# Shaping a nanobody against Clostridium cytochrome B5

A single tyrosine supplies the only aromatic ring in this patch of cytochrome B5 from Clostridium. Around it lie strands bearing valines and threonines, a short stretch of helix and several loops, which offer a nanobody both nonpolar surface and hydrogen-bonding partners.

Target sequence: MPTEFTINELQKYNGRNGMAALVAINGTVYDVADVKAWQNGVHFGVMAGKDVTKAFLNCHSENKDKILSNLRVVGTLID

Starting nanobody: DVQLVESGGGLVQPGGSLRLSCAASESISNINNLAWYRQGPGEQRELVAVIVNNGNTLYADSVKGRFTISRDNAKNMVYLLMSNLRPEDTAVYYCNRGRRGPWGQGTQVTVSS

Predicted structure:
């Protein structure tokens, strides 16, 4: 698995067929396969493999920074 | 665009240490991730370490346990503390914001026995 991702490469990591479930937020790529916060407000698998910055920033969670601190950083988005 | 100027490189023996500095031309408080990259002779520029504004970090496998990235938003500085240096760490080192800004001239690190 690379540490730098284009949008197209990120799409492969959609949590299906044994692939990791990754999302990009503000240019940072996170592993979200085991993250409970995505189960409570966002459907896993539907959003994996995408830049979800807009959806995340529009979330009404008061603990956005805490949610991010619980996510494992796996790379950066490069386009 | 923010300009980033690297410094602190030099010639060092294997096992030695260096601290690289990256000075930004404007505030980095709103820049989410900042990173160090390196380019060895005949190689492509590779990611070395990332620091996110929330303090999370990511390191290339080749430098884990030897390198530490940090940022000081008040001083507009990013640092790379390199320990236990090896000849394969020889490269020009650059800082950037996810490959999105202009590249500086970099700072040469040479690890020679």
């Amino acid at each position: 698995m690379p540490t730098e991702f284009t949008i197209n490469e990120l799409q492969k990591y959609n949590g299906r067929n044994g692939m990791a479930a990754l999302v990009a937020i503000n240019g940072t790529v996170y592993d979200v396969a085991d993250v409970k916060a995505w189960q409570n407000g966002v459907h896993f698998g539907v959003m994996a493999g995408k830049d979800v910055t807009k959806a995340f920033l529009n979330c009404h969670s008061e603990n956005k920074d805490k949610i991010l601190s619980n996510l494992r950083v796996v790379g950066t988005l490069i386009d | 665009d923010v300009q980033l100027v690297e410094s602190g490189g030099g010639l060092v023996q294997p096992g030695g240490s260096l601290r690289l500095s990256c000075a930004a031309s404007e505030s980095i408080s709103n820049i989410n991730n900042l990173a160090w990259y390196r380019q060895g002779p005949g190689e492509q520029r590779e990611l070395v370490a990332v620091i996110v504004n929330n303090g999370n970090t990511l390191y290339a496998d080749s430098v884990k346990g030897r390198f530490t990235i940090s940022r000081d938003n008040a001083k507009n500085m990013v640092y790379l503390l390199m320990s236990n240096l090896r000849p394969e760490d020889t490269a020009v080192y650059y800082c950037n914001r996810g490959r999105r800004g202009p590249w500086g001239q970099g700072t040469q690190v040479t690890v020679s026995s």

Residues are numbered sequentially along each chain, not by an antibody scheme. All the structures and outcomes here are computed, and none has been measured at the bench. Each trial makes its changes to the nanobody, starting from the best design so far.

## Trial 1: N54S, R99T and R100W

With N54S, R99T and R100W, predicted binding gets much worse. In the starting design, R99 in CDR3 forms a salt bridge with target E4, while binder N54 and R100 only graze the surface. Threonine cannot supply that charge, which may matter, but the variant cannot be placed reliably and the three changes are not separable.

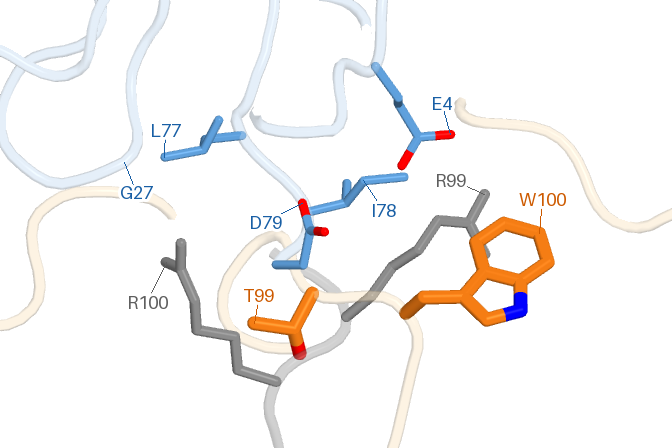
R99T and R100W laid onto the earlier design's pose, with old side chains gray, new ones orange, and target E4, G27, L77, I78 and D79 blue. These views use one predicted model apiece and draw its polar contacts as dashes; the discussion ignores those that don't recur across predictions.

## Trial 2: N33S

The prediction for N33S is a large setback. This CDR1 asparagine hydrogen-bonds to target T28 and the backbone of target G27. Serine is shorter and plausibly cannot reach both in this setting, although there is no dependable structure to check.

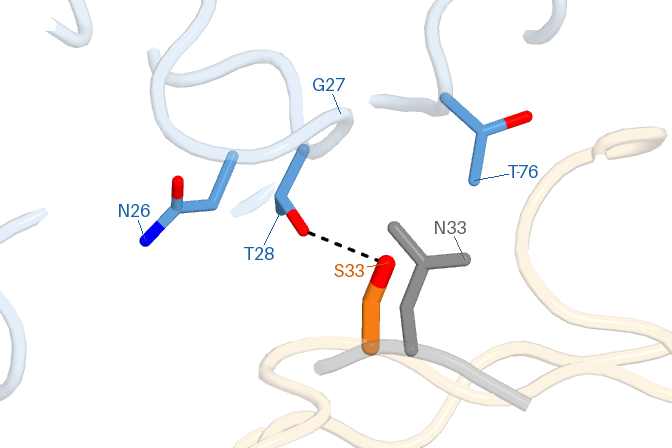
N33S beside target N26, G27, T28 and T76.

## Trial 3: V52A, L58T and G98A

The V52A, L58T and G98A variant's predicted affinity sinks far below the starting design's. L58 in CDR2 lies against target T3, V73, V74 and G75, whereas binder V52 and G98 make only glancing contact. The shorter, more polar threonine is my first suspect, but the changes come together and the binding mode is unresolved.

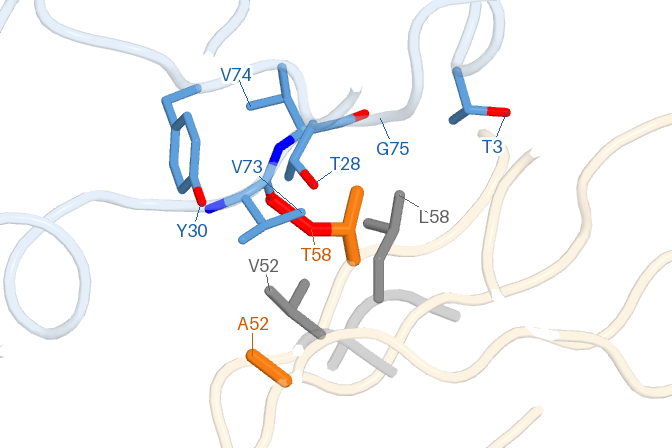
L58T and V52A with target T3, T28, Y30 and V73 to G75.

## Trial 4: V52A, N56F and L58F

When it comes to V52A, N56F and L58F, modelled binding deteriorates sharply. Binder N56 and L58 both rest against target V73, so two phenyl rings may crowd the same stretch of chain. With no trustworthy placement of the variant, that remains a guess.

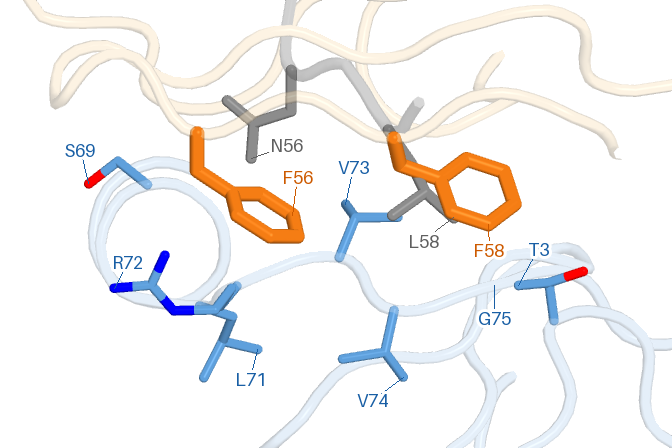
L58F and N56F near target T3, S69 and L71 to G75.

## Trial 5: L58V

L58V alone amounts to a major predicted setback. Valine is still hydrophobic, but it is shorter than leucine and branches next to the backbone. No convincing complex emerges, and I infer that the position needs reach to cover target T3 and V73 to G75.

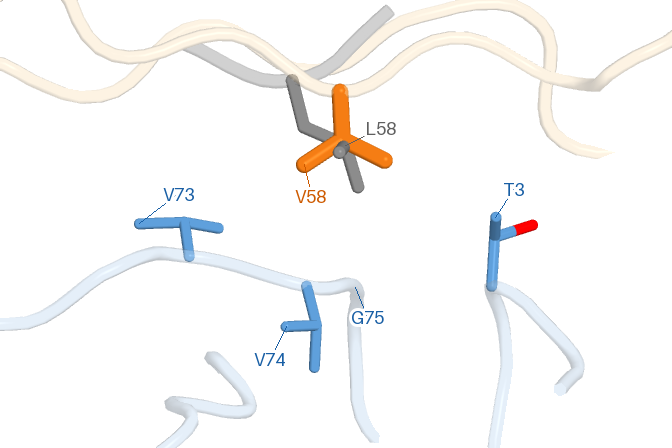
L58V facing target T3, V73, V74 and G75.

## Trial 6: N54L, L58S and G98R

With N54L, L58S and G98R, affinity is expected to fall far below the best design so far. Serine removes most of the nonpolar side chain at binder position 58, while arginine adds bulk and charge where glycine skimmed target L77 and I78. Either could hurt, as could N54L, and the uncertain structure cannot distinguish them.

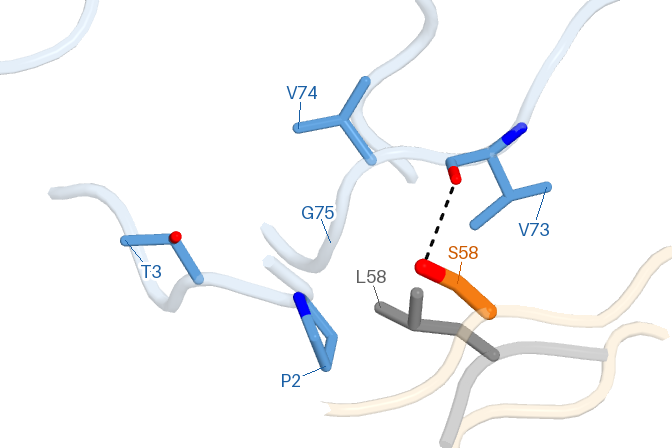
L58S with target P2, T3 and V73 to G75.

## Trial 7: V50I, N54S and L58P

For V50I, N54S and L58P, computed binding gets far weaker. Binder V50 already meets target T76, so isoleucine may have little room. Proline gives up leucine's reach and a backbone NH, and could distort the end of CDR2. Neither idea can be checked, since the variant finds no clear position.

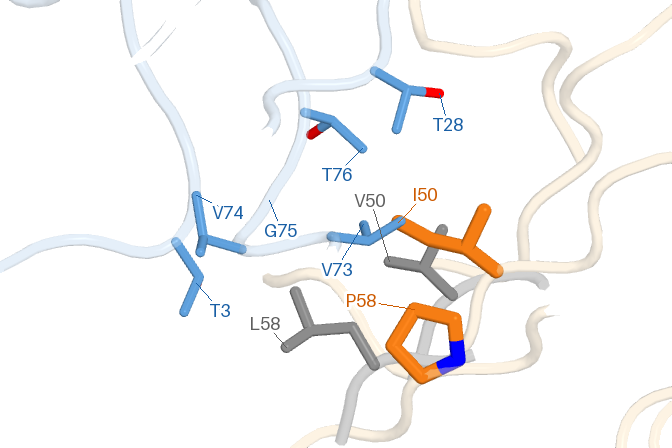
L58P and V50I near target T3, T28 and V73 to T76.

## Trial 8: L58M

The prediction for L58M is an improvement. Methionine keeps leucine's contacts with target T3, V73 and V74 and gives up G75, so the contacts alone do not explain the gain. A long, flexible, unbranched side chain may simply fit more comfortably, which agrees with the poor showing of variants carrying shorter or stiffer residues here. M58 is carried forward.

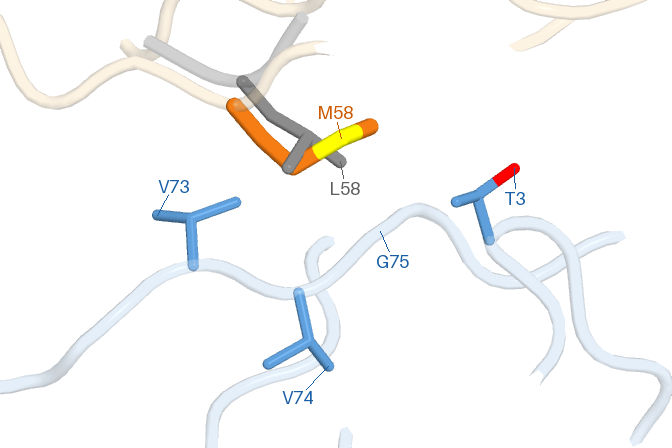
L58M against target T3, V73, V74 and G75.

## Trial 9: G98L

The G98L variant's predicted affinity drops far below that of the M58 design. G98 in CDR3 only brushes target L77, and the leucine version yields no reliable complex. In this background, the loop may lack room for a side chain or may depend on glycine's flexibility.

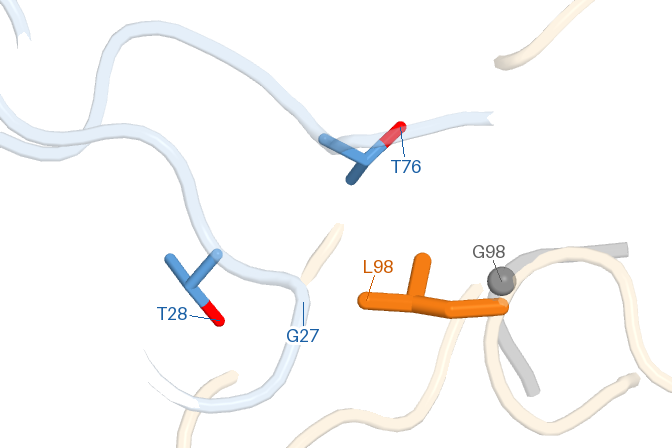
G98L beside target G27, T28 and T76.

## Trial 10: N32F, N56S and G101D

With N32F, N56S and G101D, predicted binding gets better. In CDR1, N32 hydrogen-bonds to target T28 and the N26 backbone; phenylalanine trades those bonds for packing against target N26, T28 and L68. Binder N56, which in the M58 design bonds to the backbone of target L68 and L71, becomes a serine that just grazes target V73. Binder position 101 has no lasting contact before or after.

The ring's packing may outweigh the lost hydrogen bonds, but no change is isolated. All three are carried forward.

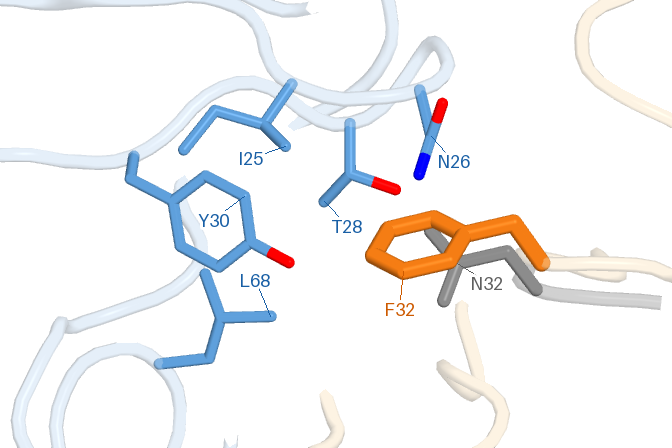
N32F among target I25, N26, T28, Y30 and L68.

## Trial 11: F32S, N54L and G98L

Together, F32S, N54L and G98L are a large computed setback. Serine loses the ring's contacts, binder N33 loses its bond to the target G27 backbone, and framework L47 leaves target T3. Both new leucines find partners, L54 at target D65 and S69, and L98 at target G27 and T76. That apparently does not compensate, and leucine is a poor chemical match for aspartate and serine.

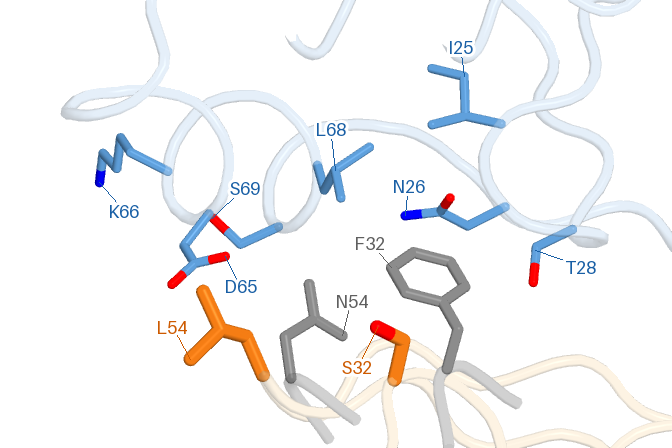
F32S and N54L with target N26, T28, D65, L68 and S69.

## Trial 12: F32N, N33S and G98L

The F32N, N33S and G98L variant's predicted affinity rises above the best design so far. The restored N32 now hydrogen-bonds to target Y30, a different partner from before. Binder S33 keeps the bond to target T28 but lets go of G27, and binder L98 settles against target G27 and T76.

The rest of the interface adjusts. Binder V52 gains contact with target V73, and binder N54 bonds to the target L68 backbone and leans on S69. Meanwhile binder V50 leaves target T76, and binder R99 loses its packing against target E4, though the salt bridge remains.

N33S and G98L each fare badly alone in earlier backgrounds. Since N33 and L98 both approach target G27, the smaller serine may make room for leucine, although F32N could also contribute. All three changes are kept.

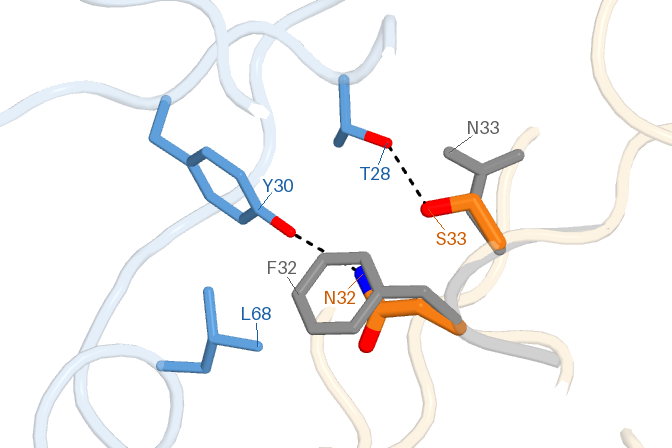
F32N and N33S near target T28, Y30 and L68, with the old binder laid onto the new pose.

## Trial 13: S33N, V52L and L98G

As for S33N, V52L and L98G, modelled binding gets much worse. The changes undo the serine and leucine pairing, removing the side chain that covers target G27 and T76, and enlarge a valine already touching target V73. The resulting arrangement is uncertain, so I cannot divide the blame.

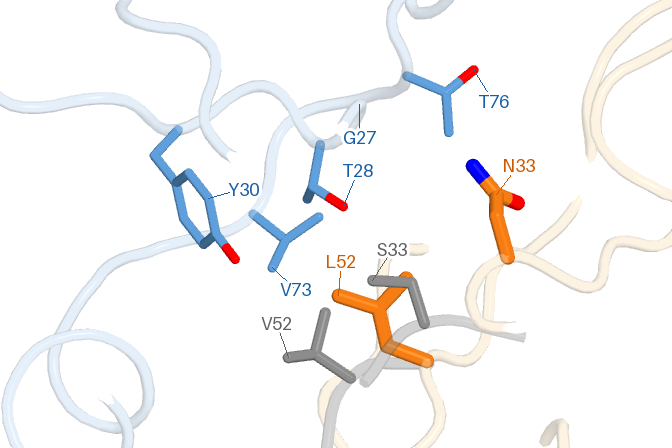
V52L and S33N with target G27, T28, Y30, V73 and T76.

## Trial 14: N54E

N54E comes out as a severe predicted setback. The asparagine hydrogen-bonds to the backbone of target L68 and L71. Glutamate still touches target S69, but loses both bonds and brings its negative charge close to target D65. A carboxylate cannot donate to backbone carbonyls, so lost bonding and repulsion probably both contribute.

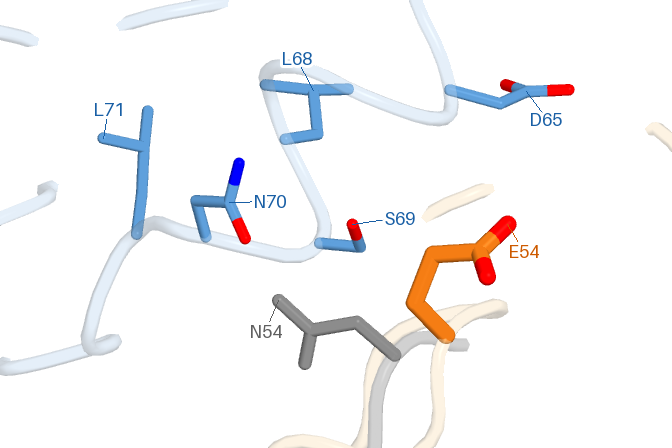
N54E beside target D65 and L68 to L71.

## Trial 15: N54S, S56N and L98M

With N54S, S56N and L98M, expected affinity falls far short of the best design so far. In that design, binder S56 bonds to the target V73 backbone, next to the bonds made by binder N54. Exchanging the two side chains keeps them polar but may misplace their donors. The variant has no credible docking, and methionine at 98 may share responsibility.

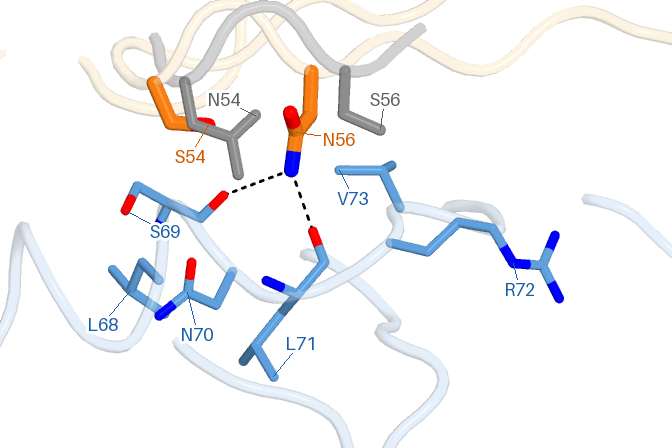
S56N and N54S along target L68 to V73.

## Trial 16: V52G, N54S and S56T

For V52G, N54S and S56T, predicted binding weakens greatly. Glycine removes a side chain resting on target V73, serine shortens the reach toward target L68 and L71, and threonine adds a methyl beside a bonding hydroxyl. The complex is poorly defined, but a general loosening of CDR2 is a reasonable reading.

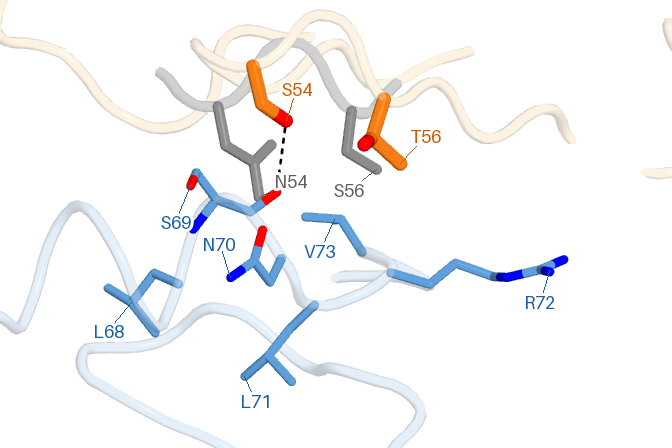
N54S and S56T alongside target L68 to V73.

## Trial 17: N32I, V52I and Y59A

The computed result for N32I, V52I and Y59A is a large setback. Binder I32 loses the bond to target Y30 and merely skims target N26. Binder I52 still meets target V73, and A59 gives up a marginal contact with target T3. Although unchanged, binder N54 and S56 lose their bonds to the target backbone, which suggests that changes elsewhere can pull CDR2 out of alignment.

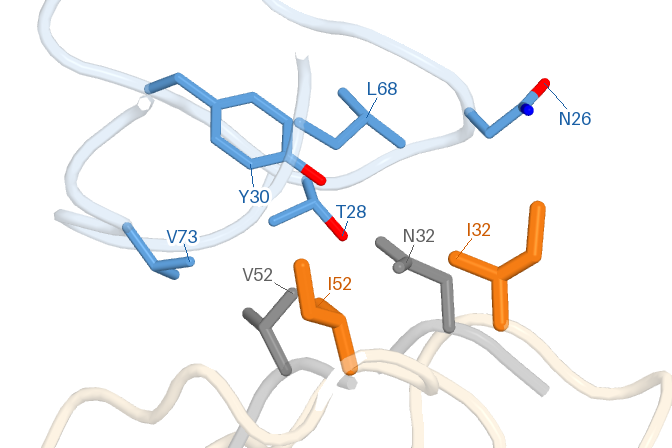
V52I and N32I near target N26, T28, Y30, L68 and V73.

## The final design and what the target favors

The best design overall comes from trial 12, and differs from the start by N33S, N56S, L58M, G98L and G101D. It is predicted to bind far better than the starting nanobody, with moderate confidence in the modelled interface.

Final nanobody: DVQLVESGGGLVQPGGSLRLSCAASESISNINSLAWYRQGPGEQRELVAVIVNNGSTMYADSVKGRFTISRDNAKNMVYLLMSNLRPEDTAVYYCNRLRRDPWGQGTQVTVSS

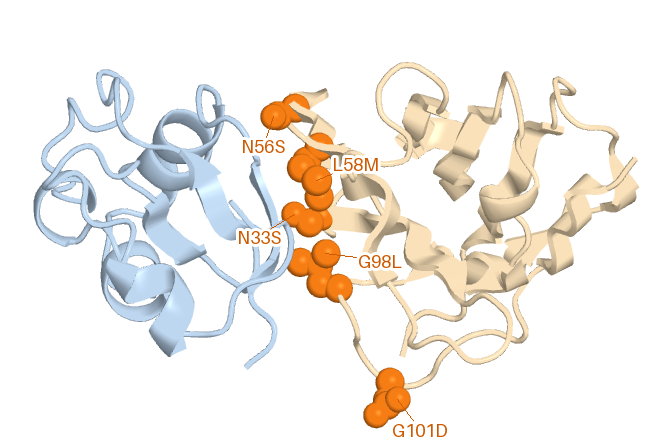
The final complex, with the target pale blue, the binder pale orange and side chains that differ from the start as orange spheres.

The predictions favor a CDR2 that surrounds target V73 with modest hydrophobic side chains: valines at 50 and 52, and a flexible methionine at 58 that also reaches target T3 and V74. Beside them, they favor neutral hydrogen-bonding residues, with N54 engaging the backbone of target L68 and L71, and S56 that of V73.

In CDR1, compact polar residues suit the site, N32 bonding to target Y30 and S33 to target T28. In CDR3, L98 covers target G27 and T76, but both it and S33 are favored only in combination. Binder R99 supplies a positive charge for target E4, and framework L47 rests against target T3 and E4.

The predictions argue against short or rigid residues at binder position 58, a negative charge at 54 near target D65, and combinations that break CDR2's hydrogen bonds to the target backbone.